Editing a nanobody against YbeY

The target was endoribonuclease YbeY from Burkholderiales: MAGNKANQVANMAGKKRRTAAKGAFLELTLRMVGRDESQALNKQFRGKDSPTNVLTFGYEPLPEAVADLVFCLPVLTHEALQQNKSVGDHFLHMAIHGALHALGFDHQTEPEALVMEDLERALLARLGIPDPYAIGQAVAN

The starting nanobody, numbered sequentially along its chain: QVQLQESGGGLVQPGGSLRLSCAASGTERPPIYMGWYRQAPGKERELVASIPVFGKPKYAESVEGRFTISRDNVKNTLYLQMNSLKPEDTAMYYCRDINRDSWGQGTQVTVSS

Here is the predicted structure of the unmutated complex.
Amino acid sequence: MAGNKANQVANMAGKKRRTAAKGAFLELTLRMVGRDESQALNKQFRGKDSPTNVLTFGYEPLPEAVADLVFCLPVLTHEALQQNKSVGDHFLHMAIHGALHALGFDHQTEPEALVMEDLERALLARLGIPDPYAIGQAVAN
Amino acid sequence: QVQLQESGGGLVQPGGSLRLSCAASGTERPPIYMGWYRQAPGKERELVASIPVFGKPKYAESVEGRFTISRDNVKNTLYLQMNSLKPEDTAMYYCRDINRDSWGQGTQVTVSS
């Protein structure tokens, strides 16, 4: 069974979305912030005094996972330019990345990173988005 | 490890109010997801309210509309405003850092005529 794949694709626009798949849900709230707020949050919660592309605040684990994803649009825009990709594609990659973090995936070790990157590639491919790791790019956070 | 210290419990008459506080310290990273739990004699510990960094708090049905959870990120303090208290609210109230699964020592709330 494909499970809750539709639930894993970000539900946009800062509204809660529940897909009626039996078993598991992922409820995401997406927030867009500027550089100053991103930096303040990153410093406060991660100890890093810089803005960052996405921060994940996980509240509940599966099977009814709940999280906030906080995006810094200026950082995303800069990264997309540097990687020669659209801001939209880059945003969707970061949203999938943050959603996987909210589901308990991590990339602290090479085996963990490979699993997470494979899932990101598979999900992005379903959206018609090129492999973001084809150029060796690692996602911060 | 995070240290959690509750205060503000006490004896109150039905219909009264109390405000509980929970100071969080002893960690480089502040709590992300916090909650209040309670345990009445002979019962299991139950969630009363929880609060994320953003968005709306969640409440047990039995306290919705009467209790308000809030947090002060500057003071690193969690609050529970309890209004219209009932005898069935009598319990030991615990502050919890949910992600770290860390608990305070508790503060007693007794609602009795």

Every structure described here, and every gain, loss or tie, was computed rather than measured.

Round 1. F54N replaced the binder's Phe54, a CDR2 residue that lay against the target's Arg31, Leu41, Phe57, Asp68 and Val70. With this edit present, the binder's predicted hold loosened. The nanobody took up a different pose, with Asn54 beside the target's Phe45, Phe57 and Tyr59. A small polar amide was probably a poor substitute for a ring on that partly greasy patch.

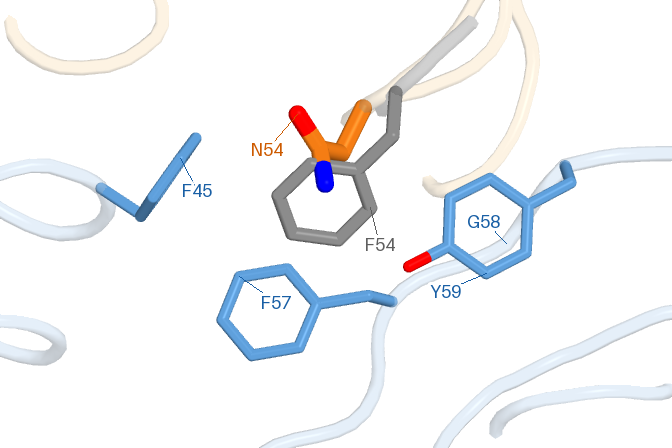
F54N near the target's Phe45, Phe57 and Tyr59 (blue), with the old binder laid onto the new pose, the old side chain gray and the new one orange. Each close-up shows one of several predicted models, with close polar atoms joined by dashes; the text counts only contacts that most of the models share.

Round 2. V53A trimmed the neighboring Val53, which touched the target's Phe45 and Phe57 and made a backbone hydrogen bond to its Tyr59. Introducing it lowered predicted binding sharply, and the binder could no longer be placed with confidence. Alanine retains the backbone groups needed for that bond, so the likelier cause was the loss of nonpolar bulk against the target's rings.

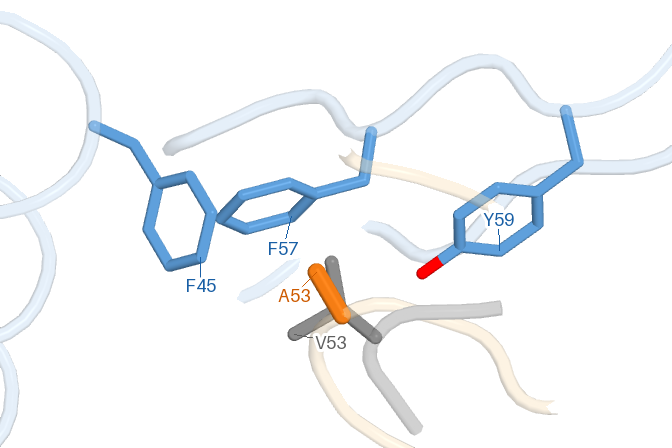
V53A with the target's Phe45, Phe57 and Tyr59.

Round 3. I32L and Y33R changed CDR1 together. Ile32 rested on the target's Phe45, Phe57 and Tyr59, while Tyr33 touched the target's Tyr59 and Glu60 and hydrogen-bonded to the latter. Compared with the parent sequence, this variant showed a large loss of computed affinity. No reliable pose emerged. Arginine might in principle pair with Glu60, but this round could not separate the two edits.

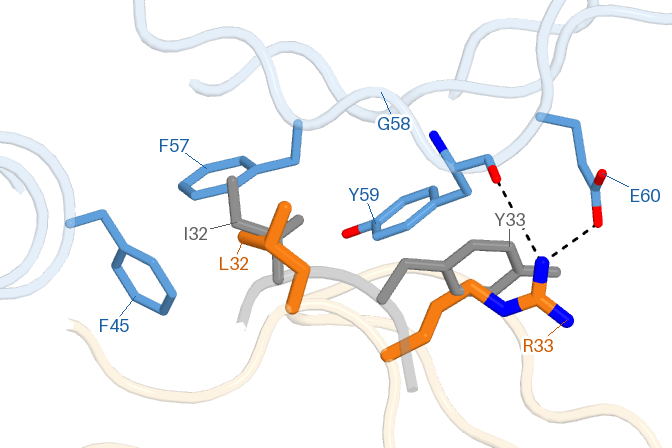
I32L and Y33R with the target's Phe45, Phe57, Tyr59 and Glu60.

Round 4. P31Q altered Pro31 in CDR1, which only grazed the target's Phe45. The edit was expected to weaken binding. Gln31 grazed the same residue, so the contacts did not explain the loss. Proline's rigid backbone may have helped to shape the loop.

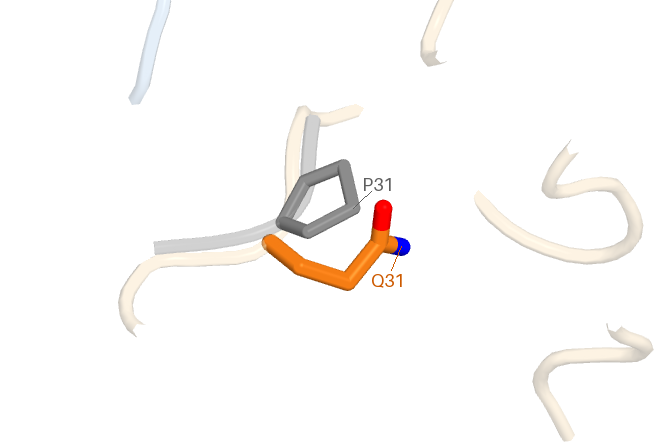
P31Q, with no target residue close enough to be drawn.

Round 5. F54Y added a hydroxyl to the ring lying among the target's Arg31, Leu41, Phe57, Asp68 and Val70, and K58A shortened a binder lysine that brushed the target's Glu60. The variant's modelled grip loosened greatly, and its placement became uncertain. The hydroxyl may have been hard to accommodate, though losing a positive charge near Glu60 could also have mattered.

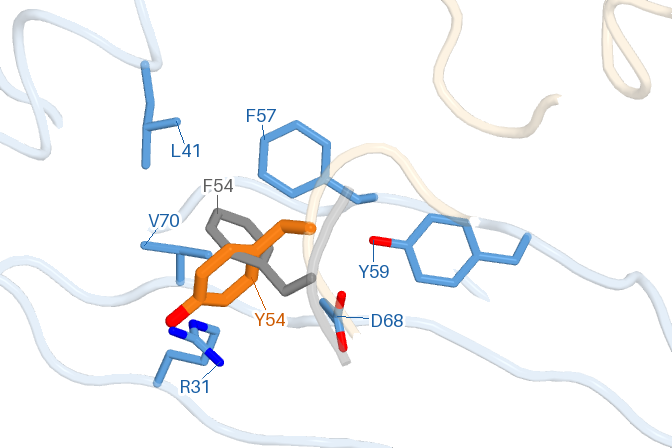
F54Y laid onto the earlier design's pose, with the target's Arg31, Leu41, Phe57, Asp68 and Val70.

Round 6. I32L was tried alone, moving a branch in the side chain that met the target's Phe45, Phe57 and Tyr59. The variant's predicted affinity was lower than that of the parent sequence. Leu32 touched the same residues, which suggested a subtler problem of shape. The loss was smaller than in round 3, so Y33R had probably added damage of its own there.

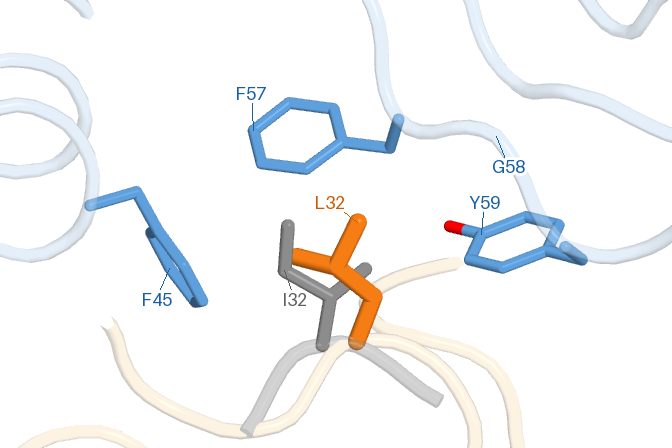
I32L with the target's Phe45, Phe57 and Tyr59.

Round 7. F54V shrank the side chain on the target's Leu41 and Val70 patch. N99S accompanied it in CDR3, where Asn99 hydrogen-bonded to the backbone of the target's Gly58. With both present, the predicted hold became far looser, and no trustworthy pose remained. Each new side chain was shorter and may have fallen short of its partners, but their shares of the loss were unknown.

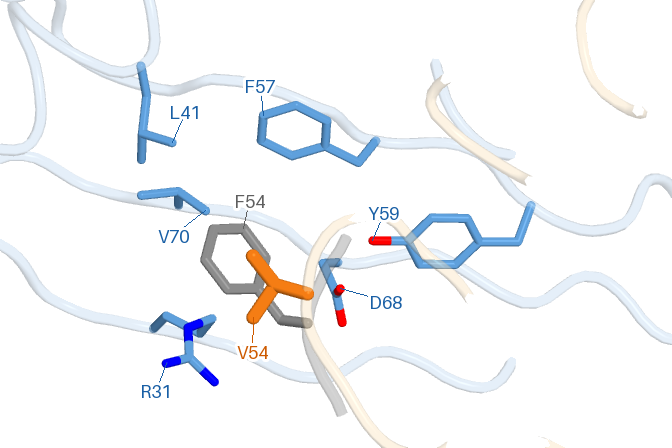
F54V laid onto the earlier design's pose, with the target's Arg31, Leu41, Phe57, Asp68 and Val70.

Round 8. P52A replaced a CDR2 proline resting on the target's Tyr59, and F54R replaced the ring beside its Arg31, Leu41 and Val70. Introducing the pair cut computed binding steeply and left the binder's position unresolved. Despite the nearby Asp68, an arginine would plausibly be uncomfortable among the target's nonpolar side chains and next to its Arg31. The effect of P52A could not be isolated.

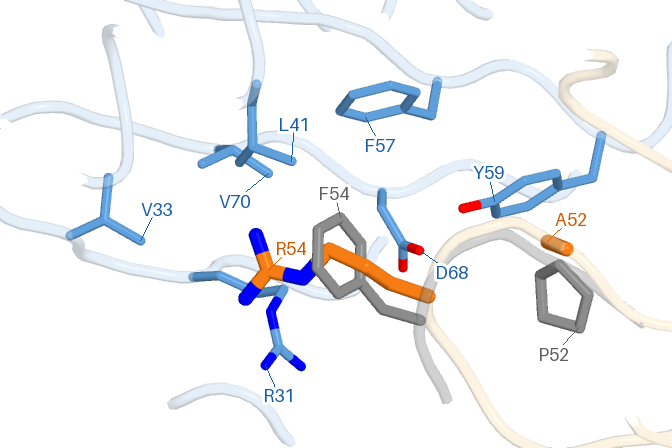
F54R and P52A laid onto the earlier design's pose, with the target's Arg31, Leu41, Tyr59, Asp68 and Val70.

Round 9. P30K changed Pro30 in CDR1, which sat against Gln44 and Phe45 on a target helix. Compared with the parent sequence, the variant showed a gain in predicted affinity. Lys30 kept those contacts and added a hydrogen bond between its backbone and that of Gln44. Elsewhere, the binder's Lys58 formed a salt bridge with the target's Glu60. Proline has no backbone NH to donate, so the benefit may have come more from freeing the backbone than from adding charge. P30K became part of the parent sequence.

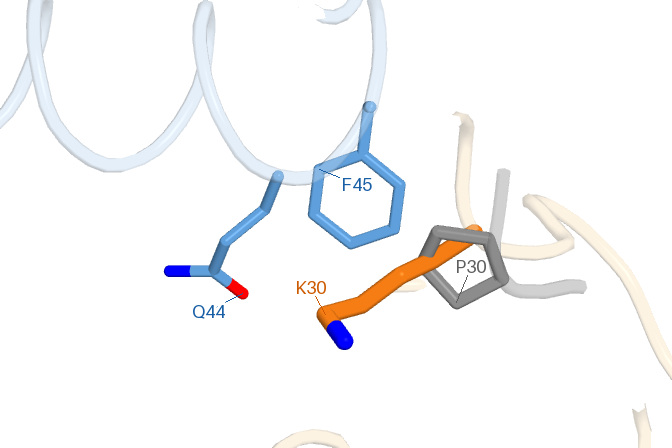
P30K with the target's Gln44 and Phe45.

Round 10. K56R exchanged one positive side chain for another at a CDR2 position with no lasting target contact. It was expected to leave binding about as it was. Arg56 found no steady partner either, which probably explained the tie, although the binder's Arg29 gained a hydrogen bond to the backbone of the target's Arg46. The edit was not kept.

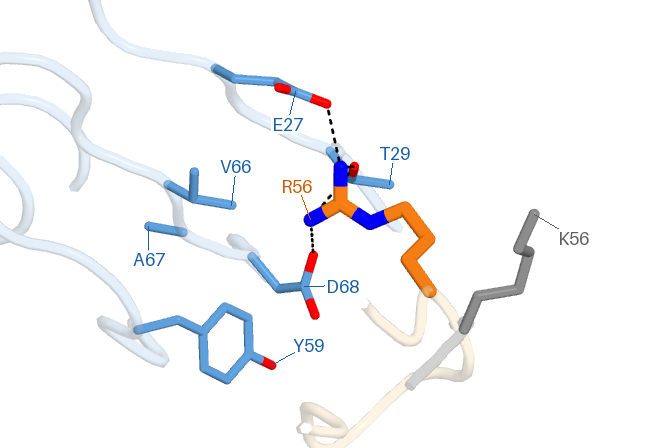
K56R with the target's Glu27, Thr29, Tyr59 and Asp68.

Round 11. I32M and P52I replaced Ile32, which now touched the target's Phe57 and Tyr59, and Pro52, which also met Tyr59. The variant's modelled grip neither tightened nor loosened appreciably. Met32 lay against the target's Phe45 and Phe57, Ile52 stayed on Tyr59, and the binder's Lys58 lost its salt bridge. These nonpolar replacements seemed tolerable on the aromatic surface, though opposing effects might have cancelled. Neither was carried forward.

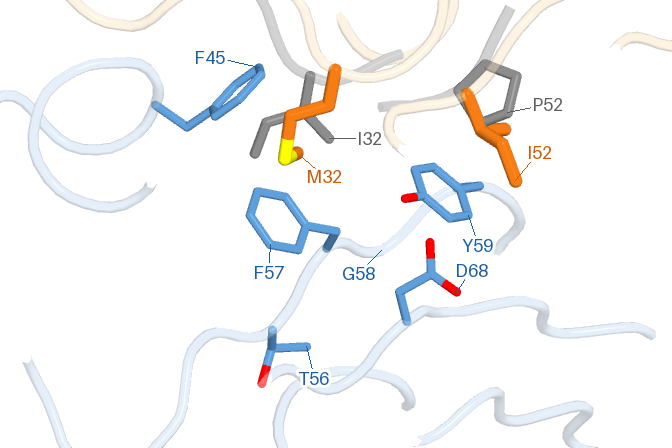
I32M and P52I with the target's Phe45, Phe57 and Tyr59.

Round 12. N99K lengthened the CDR3 side chain that hydrogen-bonded to the backbone of the target's Gly58. The variant's predicted affinity was much the same as that of the parent sequence. Lys99 preserved the bond, and the binder's Phe54 gained a backbone hydrogen bond to the target's Asp68. Asparagine and lysine can both donate hydrogen bonds, which may have made them interchangeable here. Asn99 was retained.

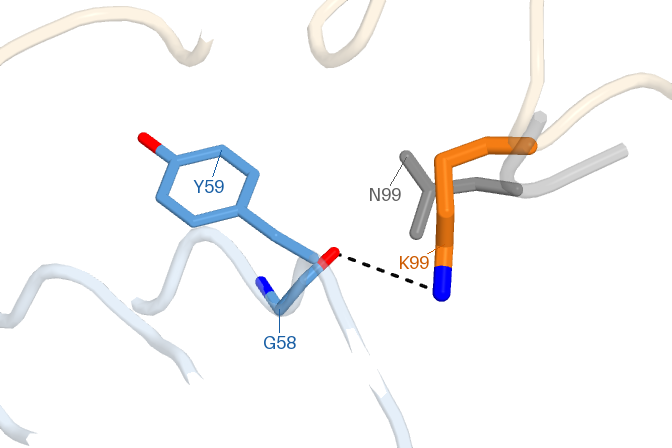
N99K with the target's Gly58 and Tyr59.

Round 13. M34L changed a CDR1 residue with no persistent target contact, and P52G removed the proline ring from beside the target's Tyr59. With both edits present, the predicted hold tightened. Leu34 likewise made no steady contact, and Gly52 only skimmed Tyr59, so the contacts offered no explanation. A more flexible CDR2 or better internal packing might have helped, but neither edit could be credited alone. Both joined P30K in the parent sequence.

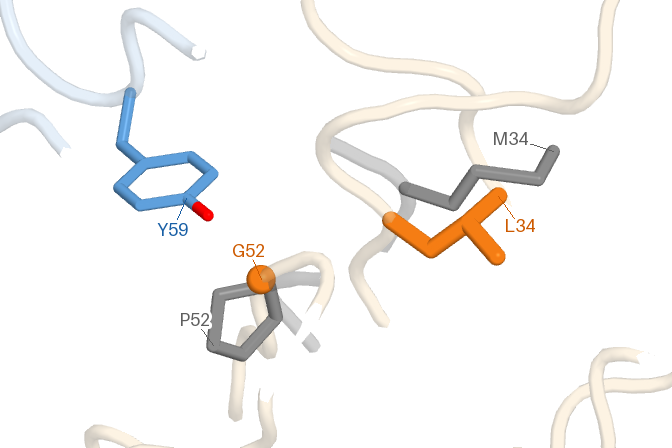
P52G and M34L with the target's Tyr59.

Round 14. V53L enlarged the valine on the target's Phe45 and Phe57, while F54M replaced the ring on its Arg31, Leu41, Phe57, Asp68 and Val70. Introducing them lowered computed binding. Leu53 kept valine's contacts, including the backbone bond to Tyr59. Met54 gained a backbone hydrogen bond to Asp68 but no longer reached Phe57. In CDR1, Ile32 picked up the target's Phe45 while Lys30 stopped packing against its Gln44. Staying nonpolar seemingly preserved the pose without reproducing the fit.

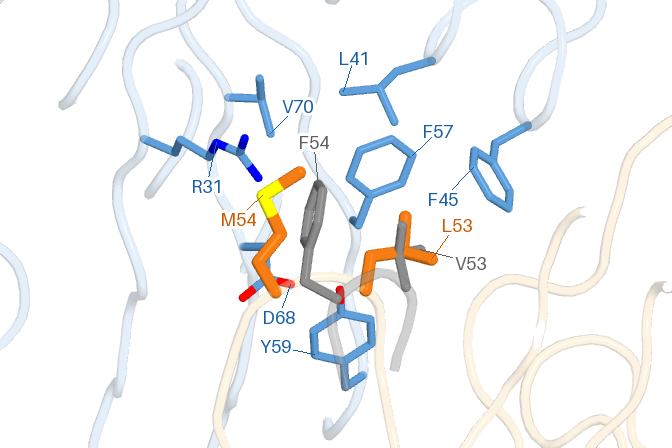
F54M and V53L with the target's Arg31, Leu41, Phe45, Phe57, Asp68 and Val70.

Round 15. G52T added a side chain where glycine skimmed the target's Tyr59, and F54E put an acid in place of the ring beside its Leu41, Asp68 and Val70. Compared with the parent sequence, the variant showed a large loss of predicted affinity and had no dependable pose. Glutamate would face nonpolar surface and the like charge of Asp68, a plausible cause, though Thr52 may have contributed.

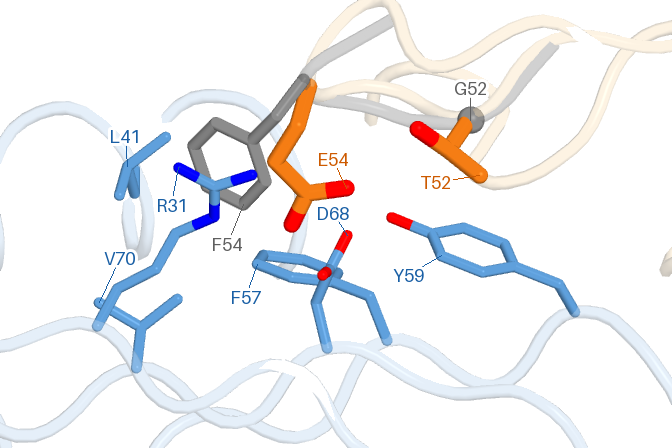
F54E and G52T laid onto the earlier design's pose, with the target's Arg31, Leu41, Tyr59, Asp68 and Val70.

Round 16. V53I and F54P changed the adjacent CDR2 residues that together covered the target's Phe45, Phe57 and the patch around Val70. The pair was expected to weaken binding severely. The binder's location was again in doubt. Proline lacks the reach of phenylalanine and could have bent the backbone next to the bond with the target's Tyr59, but the part played by Ile53 was unknown.

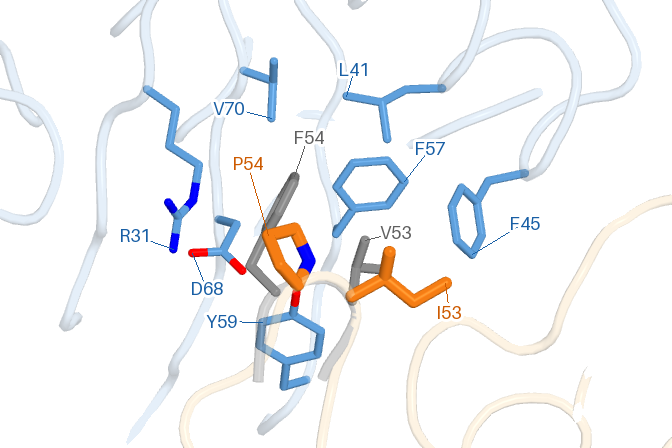
F54P and V53I laid onto the earlier design's pose, with the target's Leu41, Phe45, Phe57, Tyr59 and Val70.

Round 17. Y33S removed the ring that met the target's Tyr59 and Glu60, and F54V removed the one on its Arg31, Leu41, Phe57, Asp68 and Val70. The variant's modelled grip loosened greatly, and the pose shifted. Ser33 kept only Tyr59, while Val54 lost Leu41 and Phe57. The binder's Arg29 left the target's Arg46, and Lys30 lost its backbone bond to Gln44. A new backbone hydrogen bond from the binder's Gly55 to Asp68, and a salt bridge from its Lys58 to the target's Glu27, apparently could not make up for the missing rings.

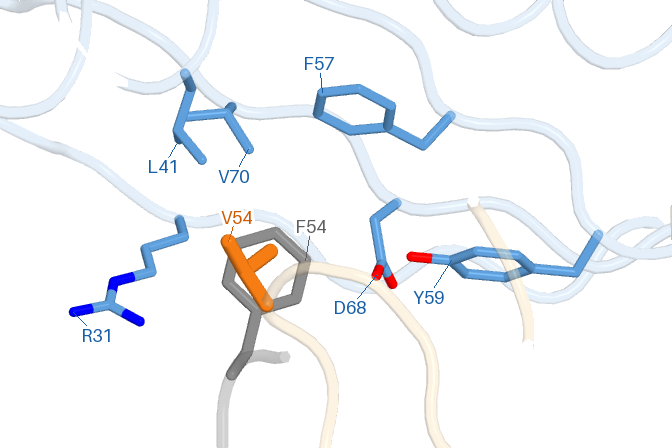
F54V with the target's Arg31, Leu41, Phe57, Asp68 and Val70.

The best design overall came from round 13 and carried P30K, M34L and P52G. It was predicted to bind far better than the starting nanobody, with a confidently modelled interface: QVQLQESGGGLVQPGGSLRLSCAASGTERKPIYLGWYRQAPGKERELVASIGVFGKPKYAESVEGRFTISRDNVKNTLYLQMNSLKPEDTAMYYCRDINRDSWGQGTQVTVSS

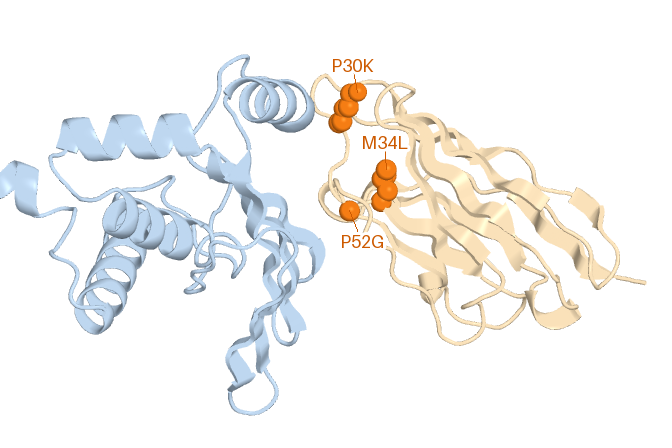
The whole final complex, with the target pale blue, the binder pale orange and the side chains that differ from the start as orange spheres.

For this target, the predictions favored nonpolar cover over Phe45, Phe57, Tyr59 and the neighboring Leu41 and Val70. On the binder, that meant phenylalanine at 54, valine at 53 and isoleucine at 32. Every variant lacking Phe54 fared worse, although only F54N tested that position alone. Tyrosine was favored at 33, where it offered both a ring for the target's Tyr59 and a hydrogen bond to its Glu60.

Around that core, the predictions favored hydrogen bonds involving the backbone: from the binder's Val53 to the target's Tyr59, from a donor such as asparagine or lysine at 99 to the target's Gly58, and from Lys30 to the target's Gln44, with the binder's Arg29 alongside on the same helix. They also favored keeping Pro31 and adopting Leu34 and Gly52 as a pair. The changes to avoid were shrinking Val53, putting leucine at 32, and trading Phe54 or Tyr33 for small or charged residues. An extra hydrogen bond or salt bridge elsewhere did not by itself ensure better predicted binding.